Biochemist: The target is a bacterial HTH iclR-type domain-containing protein, possibly just one domain of it, and the binder is a nanobody.

The target sequence is: MTFPHEPYAVAQLAMSQLKSAIYLLLKDAKSVGMKNSEIGRALGIYTGHVEHEGHISRTLLSIMEAEGVVEQNKETKLWSLKKI

The starting nanobody is: QVQLVESGGGLVQPGGSLRLSCAASGFTSDEYTINWVRQPPGKGLEWVSGIIWDGIFRTYADSVEGRFTIIRDNDKKMVYLQMTSLKTEDTAVYYCAKDSLILRGGRVIITPMESEGQGTQVTVSS

Folding the sequences together gives this model.
């Protein structure tokens, strides 16, 4: 059985997989955390317009922060899993 | 090597609840995401929910968020889908499927999603 081809369903799964990948990177980084650019580069999504290469991962992190999954240290700018 | 068997489907009325089970055999808990996908009558497969091997991080399709809960018990090698507030649109054959989330050399690799089970029928009808 192969996964569905309907574009909306593909997009829903793709978002889930990207969030899962960020979760795993941060789980591995533990309390140290990661910079947005490090996350973007590790996933191969640090790309696009010059000076804005980190916007994909930044947007995903913002969504996951609103969902209560991740948090950012305001002094270091490092992202980590929210402790709960 | 990993085999997934679905069960727990049935006939329910709108607004009802049902819990689906996914029994894994040959399964190690390492690096597998388990997903629920469904096939409504006469339509293609659509992804419903996923849970990472640690049982903590969970994701849901927009259409089921707030109504369905995915649960993983690695000791019993089971994944469940607790469904509430069921709608006629939830009528489908439900499958559990695996993909691998592998961290290698600082990179995350996701393999294609696979399922070999027969699925379990959920029918939501007045």

Where do they meet?

Structural biologist: On a mostly helical surface, where the target's hydrophobic Leu13 and Leu24 lie among polar residues such as Ser16, Gln17 and Ser20. Numbering runs sequentially along each chain, with no antibody scheme. All structures and outcomes here come from prediction rather than experiment. Each candidate is compared with the parent, the best design so far, and replaces it only by ranking better.

Biochemist: What does changing the binder's Leu103 to Ile do?

Structural biologist: It is predicted to be neutral. Ile keeps the contact with target Asp28 and adds Leu24, without evident benefit.

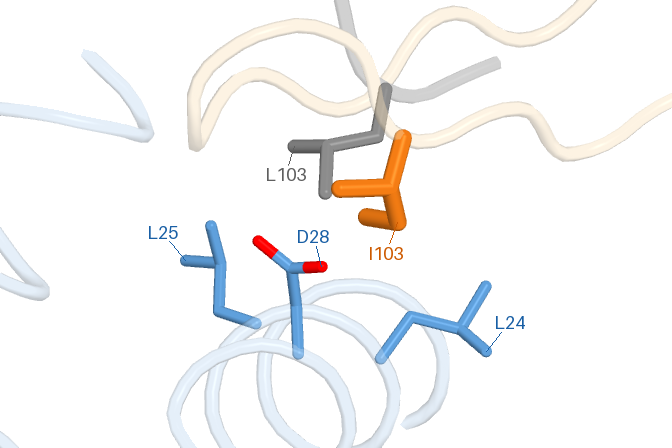
Leu103 to Ile, with the old side chain gray, the new one orange, and target Leu24, Leu25 and Asp28 blue. Only one of the repeated predictions is pictured each time, with dashes for its possible hydrogen bonds; the text goes by what most predictions agree on, which may be fewer bonds.

Biochemist: And Phe57 to Leu?

Structural biologist: That ranks worse. Phe lies against target Lys19, Ser20, Tyr23, Met64 and Val69, while Leu no longer reaches Met64. A broad aromatic ring probably fits this patch better.

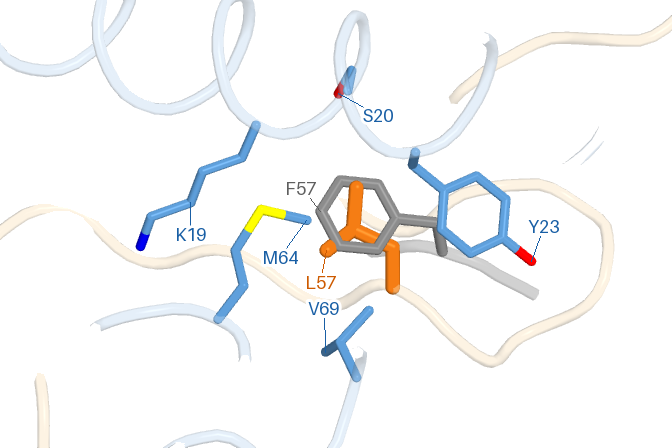
Phe57 to Leu beside target Tyr23, Met64 and Val69.

Biochemist: Thr33 to Arg?

Structural biologist: The calculation favors it, so Arg33 is carried forward. Thr makes no steady contact, whereas the longer Arg hydrogen-bonds to target Ser16 and Ser20 and rests against Gln17. That reach may help.

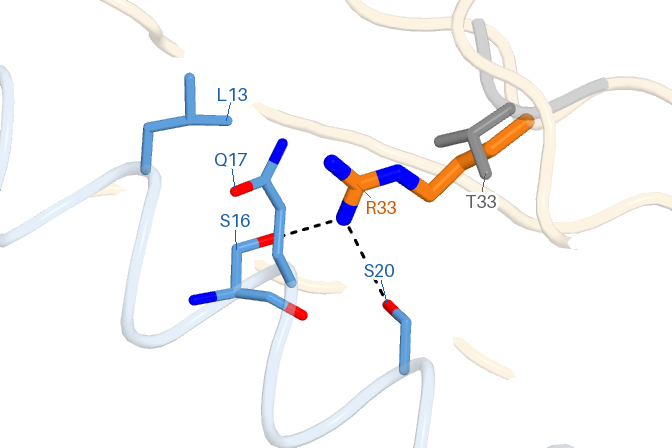
Thr33 to Arg near target Ser16, Gln17 and Ser20.

Biochemist: Ile56 to Pro together with Val108 to Ile?

Structural biologist: This candidate ranks far worse. Position 56 only grazes the target either way, Ile108 loses target Leu43, and binder Asp54 loses its hydrogen bond and packing with target Tyr23. Proline may distort the loop carrying Asp54, but either change could be responsible.

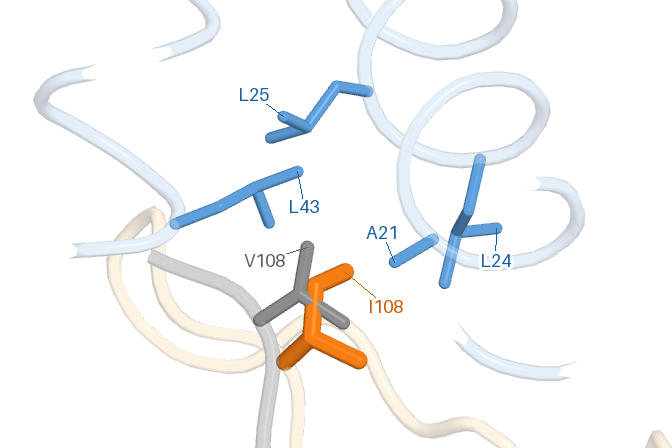
Val108 to Ile among target Ala21, Leu24, Leu25 and Leu43.

Biochemist: What about Arg33 to Val?

Structural biologist: It is predicted to weaken binding. Short, nonpolar Val gives up the hydrogen bonds to target Ser16 and Ser20 and finds no lasting contact instead.

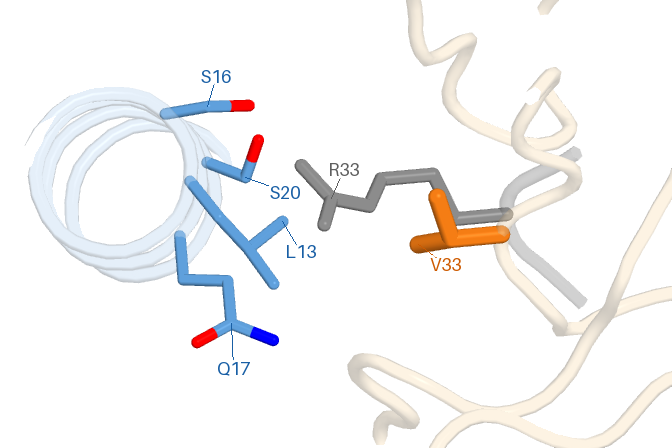
Arg33 to Val near target Ser16, Gln17 and Ser20.

Biochemist: And Arg33 to Gln?

Structural biologist: The calculation disfavors that too. Gln still hydrogen-bonds to target Ser20 but loses Ser16 and Gln17, and binder Leu101 comes away from Ser20.

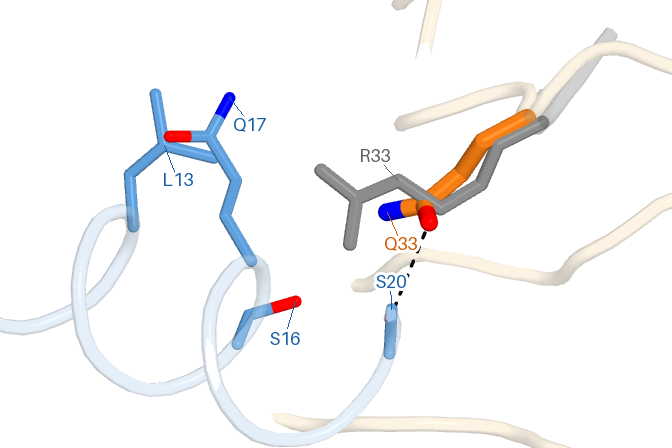
Arg33 to Gln near target Ser16, Gln17 and Ser20.

Biochemist: Ile52 to Val with Met113 to Leu?

Structural biologist: The pair ranks better and joins the parent. Val52 touches target Leu24 as well as Tyr23, while Leu113 keeps target Leu13 but drops Phe3. Binder Asp62 also gains a hydrogen bond to target Tyr8. These compact hydrophobic residues may seat the interface better, though neither can be credited alone.

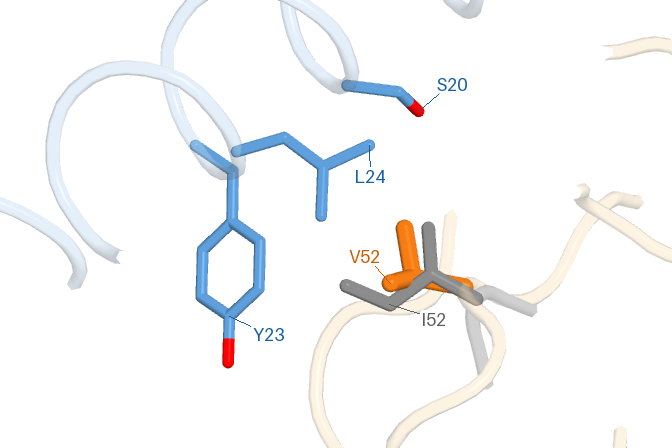
Ile52 to Val beside target Ser20, Tyr23 and Leu24.

Biochemist: How does Phe57 to Tyr fare?

Structural biologist: It ranks about the same, so Phe stays. Tyr covers the same patch except target Met64. Since Leu also loses Met64 and ranks worse, the ring seems to matter more than that contact.

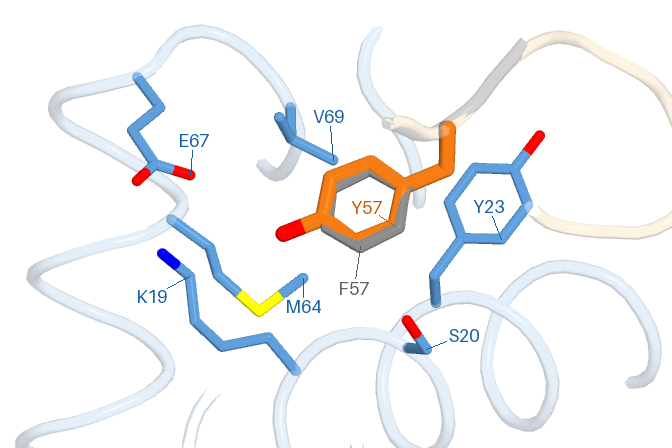
Phe57 to Tyr beside target Tyr23, Met64 and Val69.

Biochemist: Asp54 to Asn with Pro112 to Asn?

Structural biologist: That is predicted to be strongly deleterious, and the binder cannot be placed reliably. In the parent, Asp54 forms a salt bridge with target Lys27 and a hydrogen bond with Tyr23, while Pro112 has no stable contact. Losing the charge or proline's rigidity could each matter.

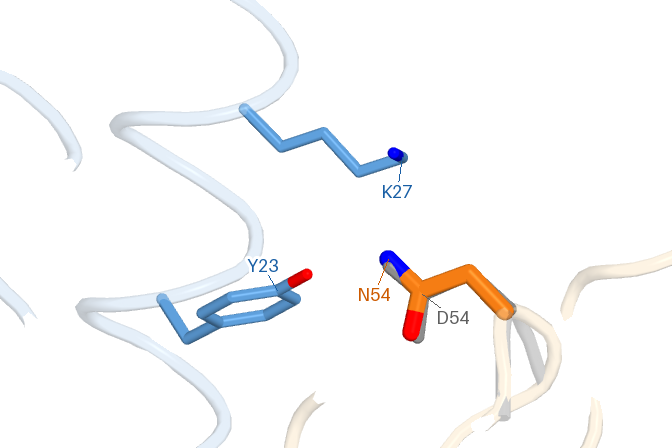
Asp54 to Asn, overlaid on the parent's pose, with target Tyr23 and Lys27.

Biochemist: Arg33 back to Thr?

Structural biologist: It ranks far worse. The position's contacts with target Ser16, Gln17 and Ser20 disappear, supporting the earlier preference for Arg over Thr.

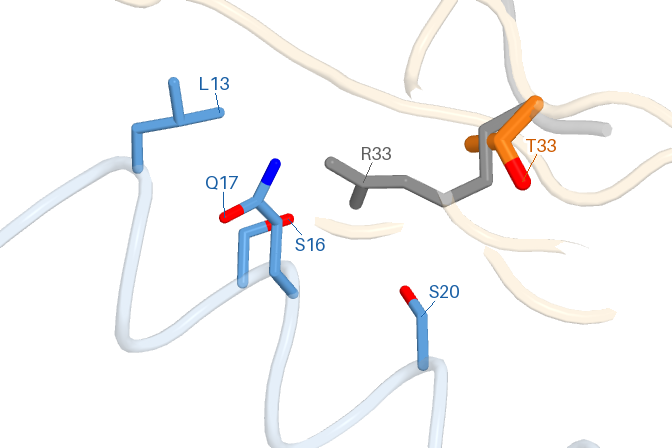
Arg33 to Thr near target Ser16, Gln17 and Ser20.

Biochemist: Leu101 to Ile?

Structural biologist: This change is predicted to be beneficial and is kept. Both residues sit against target Ser20, Ala21 and Leu24, so the contacts don't explain the gain. Branching nearer the backbone might improve the fit.

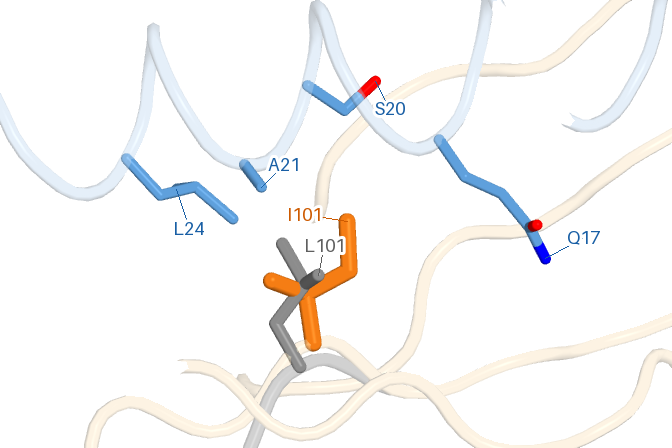
Leu101 to Ile beside target Ser20, Ala21 and Leu24.

Biochemist: And Asp30 to Ser?

Structural biologist: The calculation has no clear preference. Neither residue engages the target steadily, which probably explains the tolerance.

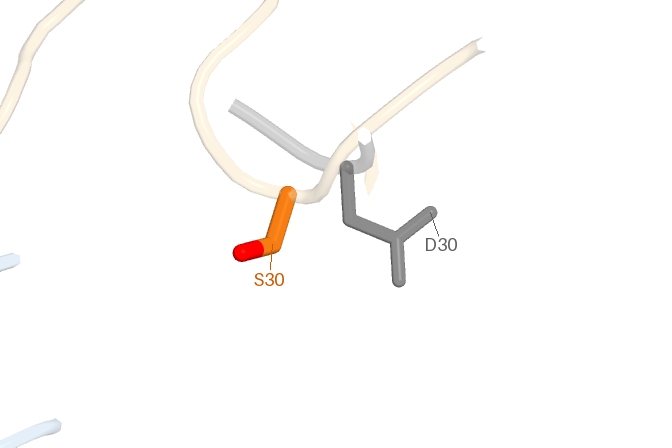
Asp30 to Ser, with no target residue close enough to draw.

Biochemist: Arg33 to Ile with Leu113 back to Met?

Structural biologist: Together they rank far worse. Ile33 only brushes target Ser20 and Leu24, without Arg's hydrogen bonds. Met113 keeps target Leu13 but misses Phe3, which Leu113 reaches in this parent. The two effects can't be separated.

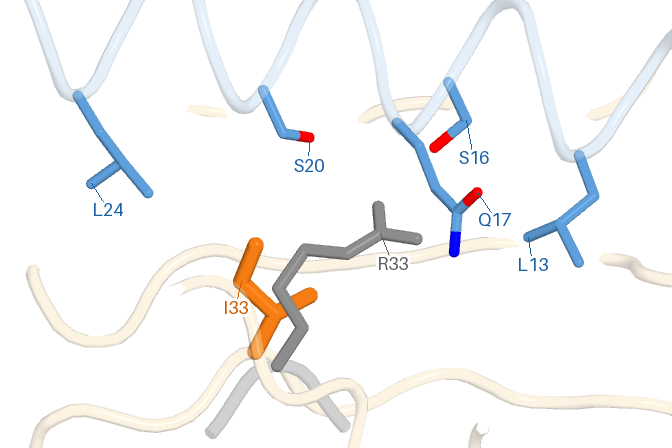
Arg33 to Ile near target Ser16, Ser20 and Leu24.

Biochemist: What about Arg33 to Glu?

Structural biologist: It is predicted to be neutral, so Arg stays. Glu loses the hydrogen bonds to target Ser16 and Ser20 and merely skims Leu24, so those bonds cannot fully explain this position. New contacts from binder Val37 to target Phe3 and binder Val52 to target Ser20 might compensate.

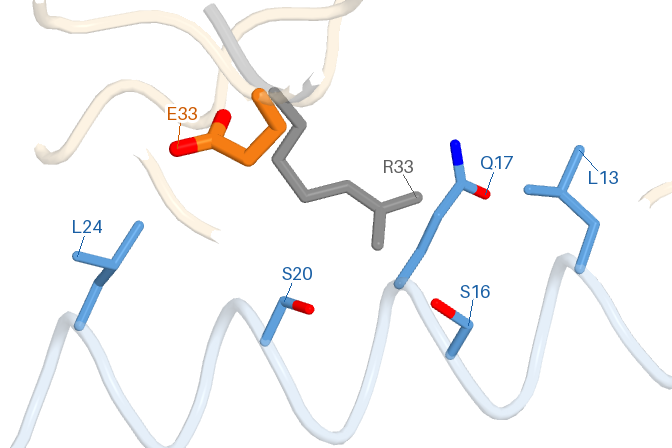
Arg33 to Glu near target Ser16, Ser20 and Leu24.

Biochemist: Val52 to Asp with Thr59 to Ser?

Structural biologist: The calculation strongly disfavors this candidate. Asp52 trades packing against target Tyr23 and Leu24 for a hydrogen bond to Ser20, while Ser59 preserves Thr's contacts with target Ser16. I suspect the charge beside a hydrophobic patch, though this pair doesn't isolate it.

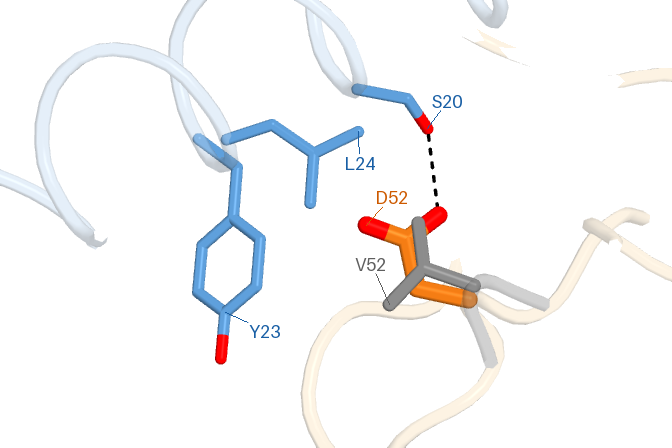
Val52 to Asp beside target Ser20, Tyr23 and Leu24.

Biochemist: Phe57 to Tyr with Leu103 to Thr?

Structural biologist: That ranks about level with the parent, and neither is kept. Tyr57 retains Phe's contacts. Thr103 still touches target Leu24 and Leu25, and now hydrogen-bonds to Asp28 instead of packing against it.

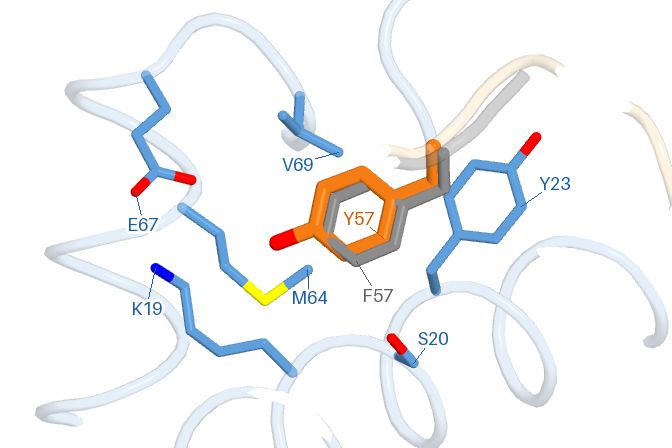
Phe57 to Tyr among target Lys19, Tyr23, Met64 and Val69.

Biochemist: Asp99 to Tyr?

Structural biologist: Binding is predicted to weaken. A hydrogen bond to target Gln17 gives way to simple packing, and binder Arg33 loses its own contact with Gln17. The bulky ring may crowd this polar spot.

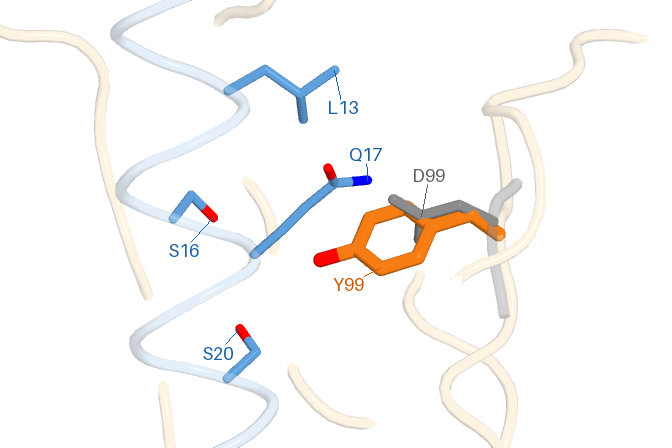
Asp99 to Tyr near target Leu13, Ser16, Gln17 and Ser20.

Biochemist: Leu113 to Val with Ser115 to Phe?

Structural biologist: The predicted effect is neutral. Val113 holds target Leu13 but loses Phe3, which binder Val37 picks up. Position 115 hardly reaches target Met1 with either side chain.

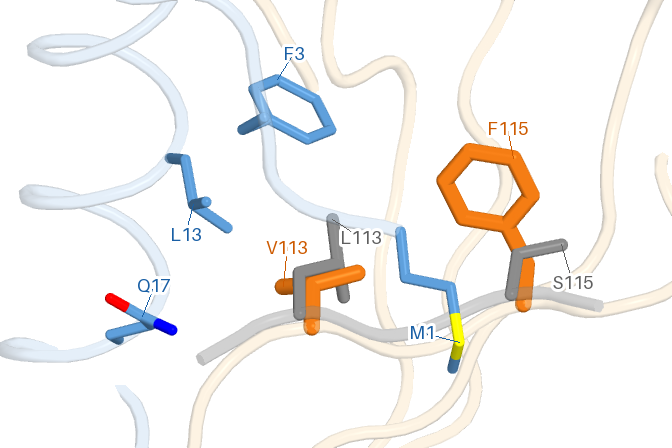
Leu113 to Val and Ser115 to Phe near target Met1, Phe3 and Leu13.

Biochemist: Val52 to Asn?

Structural biologist: It ranks far worse. Like Asp, Asn hydrogen-bonds to target Ser20 and abandons Tyr23 and Leu24. Since Asn is uncharged, lost hydrophobic packing is a likelier shared cause than charge.

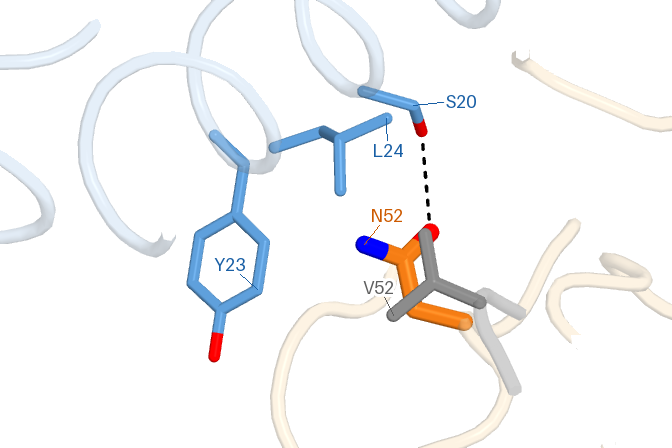
Val52 to Asn beside target Ser20, Tyr23 and Leu24.

Biochemist: Which design ranks best overall?

Structural biologist: The one combining Thr33 to Arg, Ile52 to Val, Leu101 to Ile and Met113 to Leu. It ranks far better than the start, with a confidently predicted interface.

Its sequence is: QVQLVESGGGLVQPGGSLRLSCAASGFTSDEYRINWVRQPPGKGLEWVSGIVWDGIFRTYADSVEGRFTIIRDNDKKMVYLQMTSLKTEDTAVYYCAKDSIILRGGRVIITPLESEGQGTQVTVSS

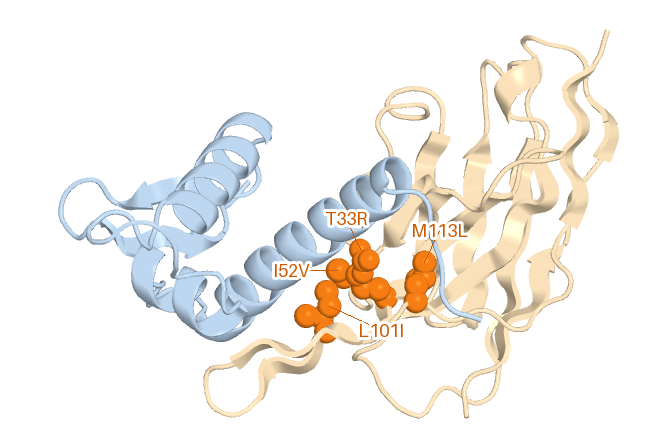
The final complex, with the target pale blue, the binder pale orange and the changed side chains as orange spheres.

Biochemist: So what does this target want from a binder?

Structural biologist: The predictions favor hydrophobic cover around target Tyr23 and Leu24, supplied by binder Val52, Ile101 and an aromatic residue at 57. Binder Trp47 and Leu113 cover target Leu13, and binder Val108 meets target Leu25 and Leu43.

For polar contacts, they favor binder Arg33 at the target's serines, although Glu ranks similarly, and binder Asp99 at target Gln17. The best design also keeps binder Asp54, Thr59 and Asp62, paired respectively with target Lys27, Ser16 and Gln12. Binder positions 30, 103 and 115 tolerate the changes tried.

The calculation argues against polar residues at 52, Leu at 57, Tyr at 99, and Thr, Val or Gln at 33. Pro56 with Ile108, Asn54 with Asn112, and Ile33 with Met113 are disfavored as pairs. A new hydrogen bond is unlikely to help here if it costs the packing against target Tyr23 and Leu24.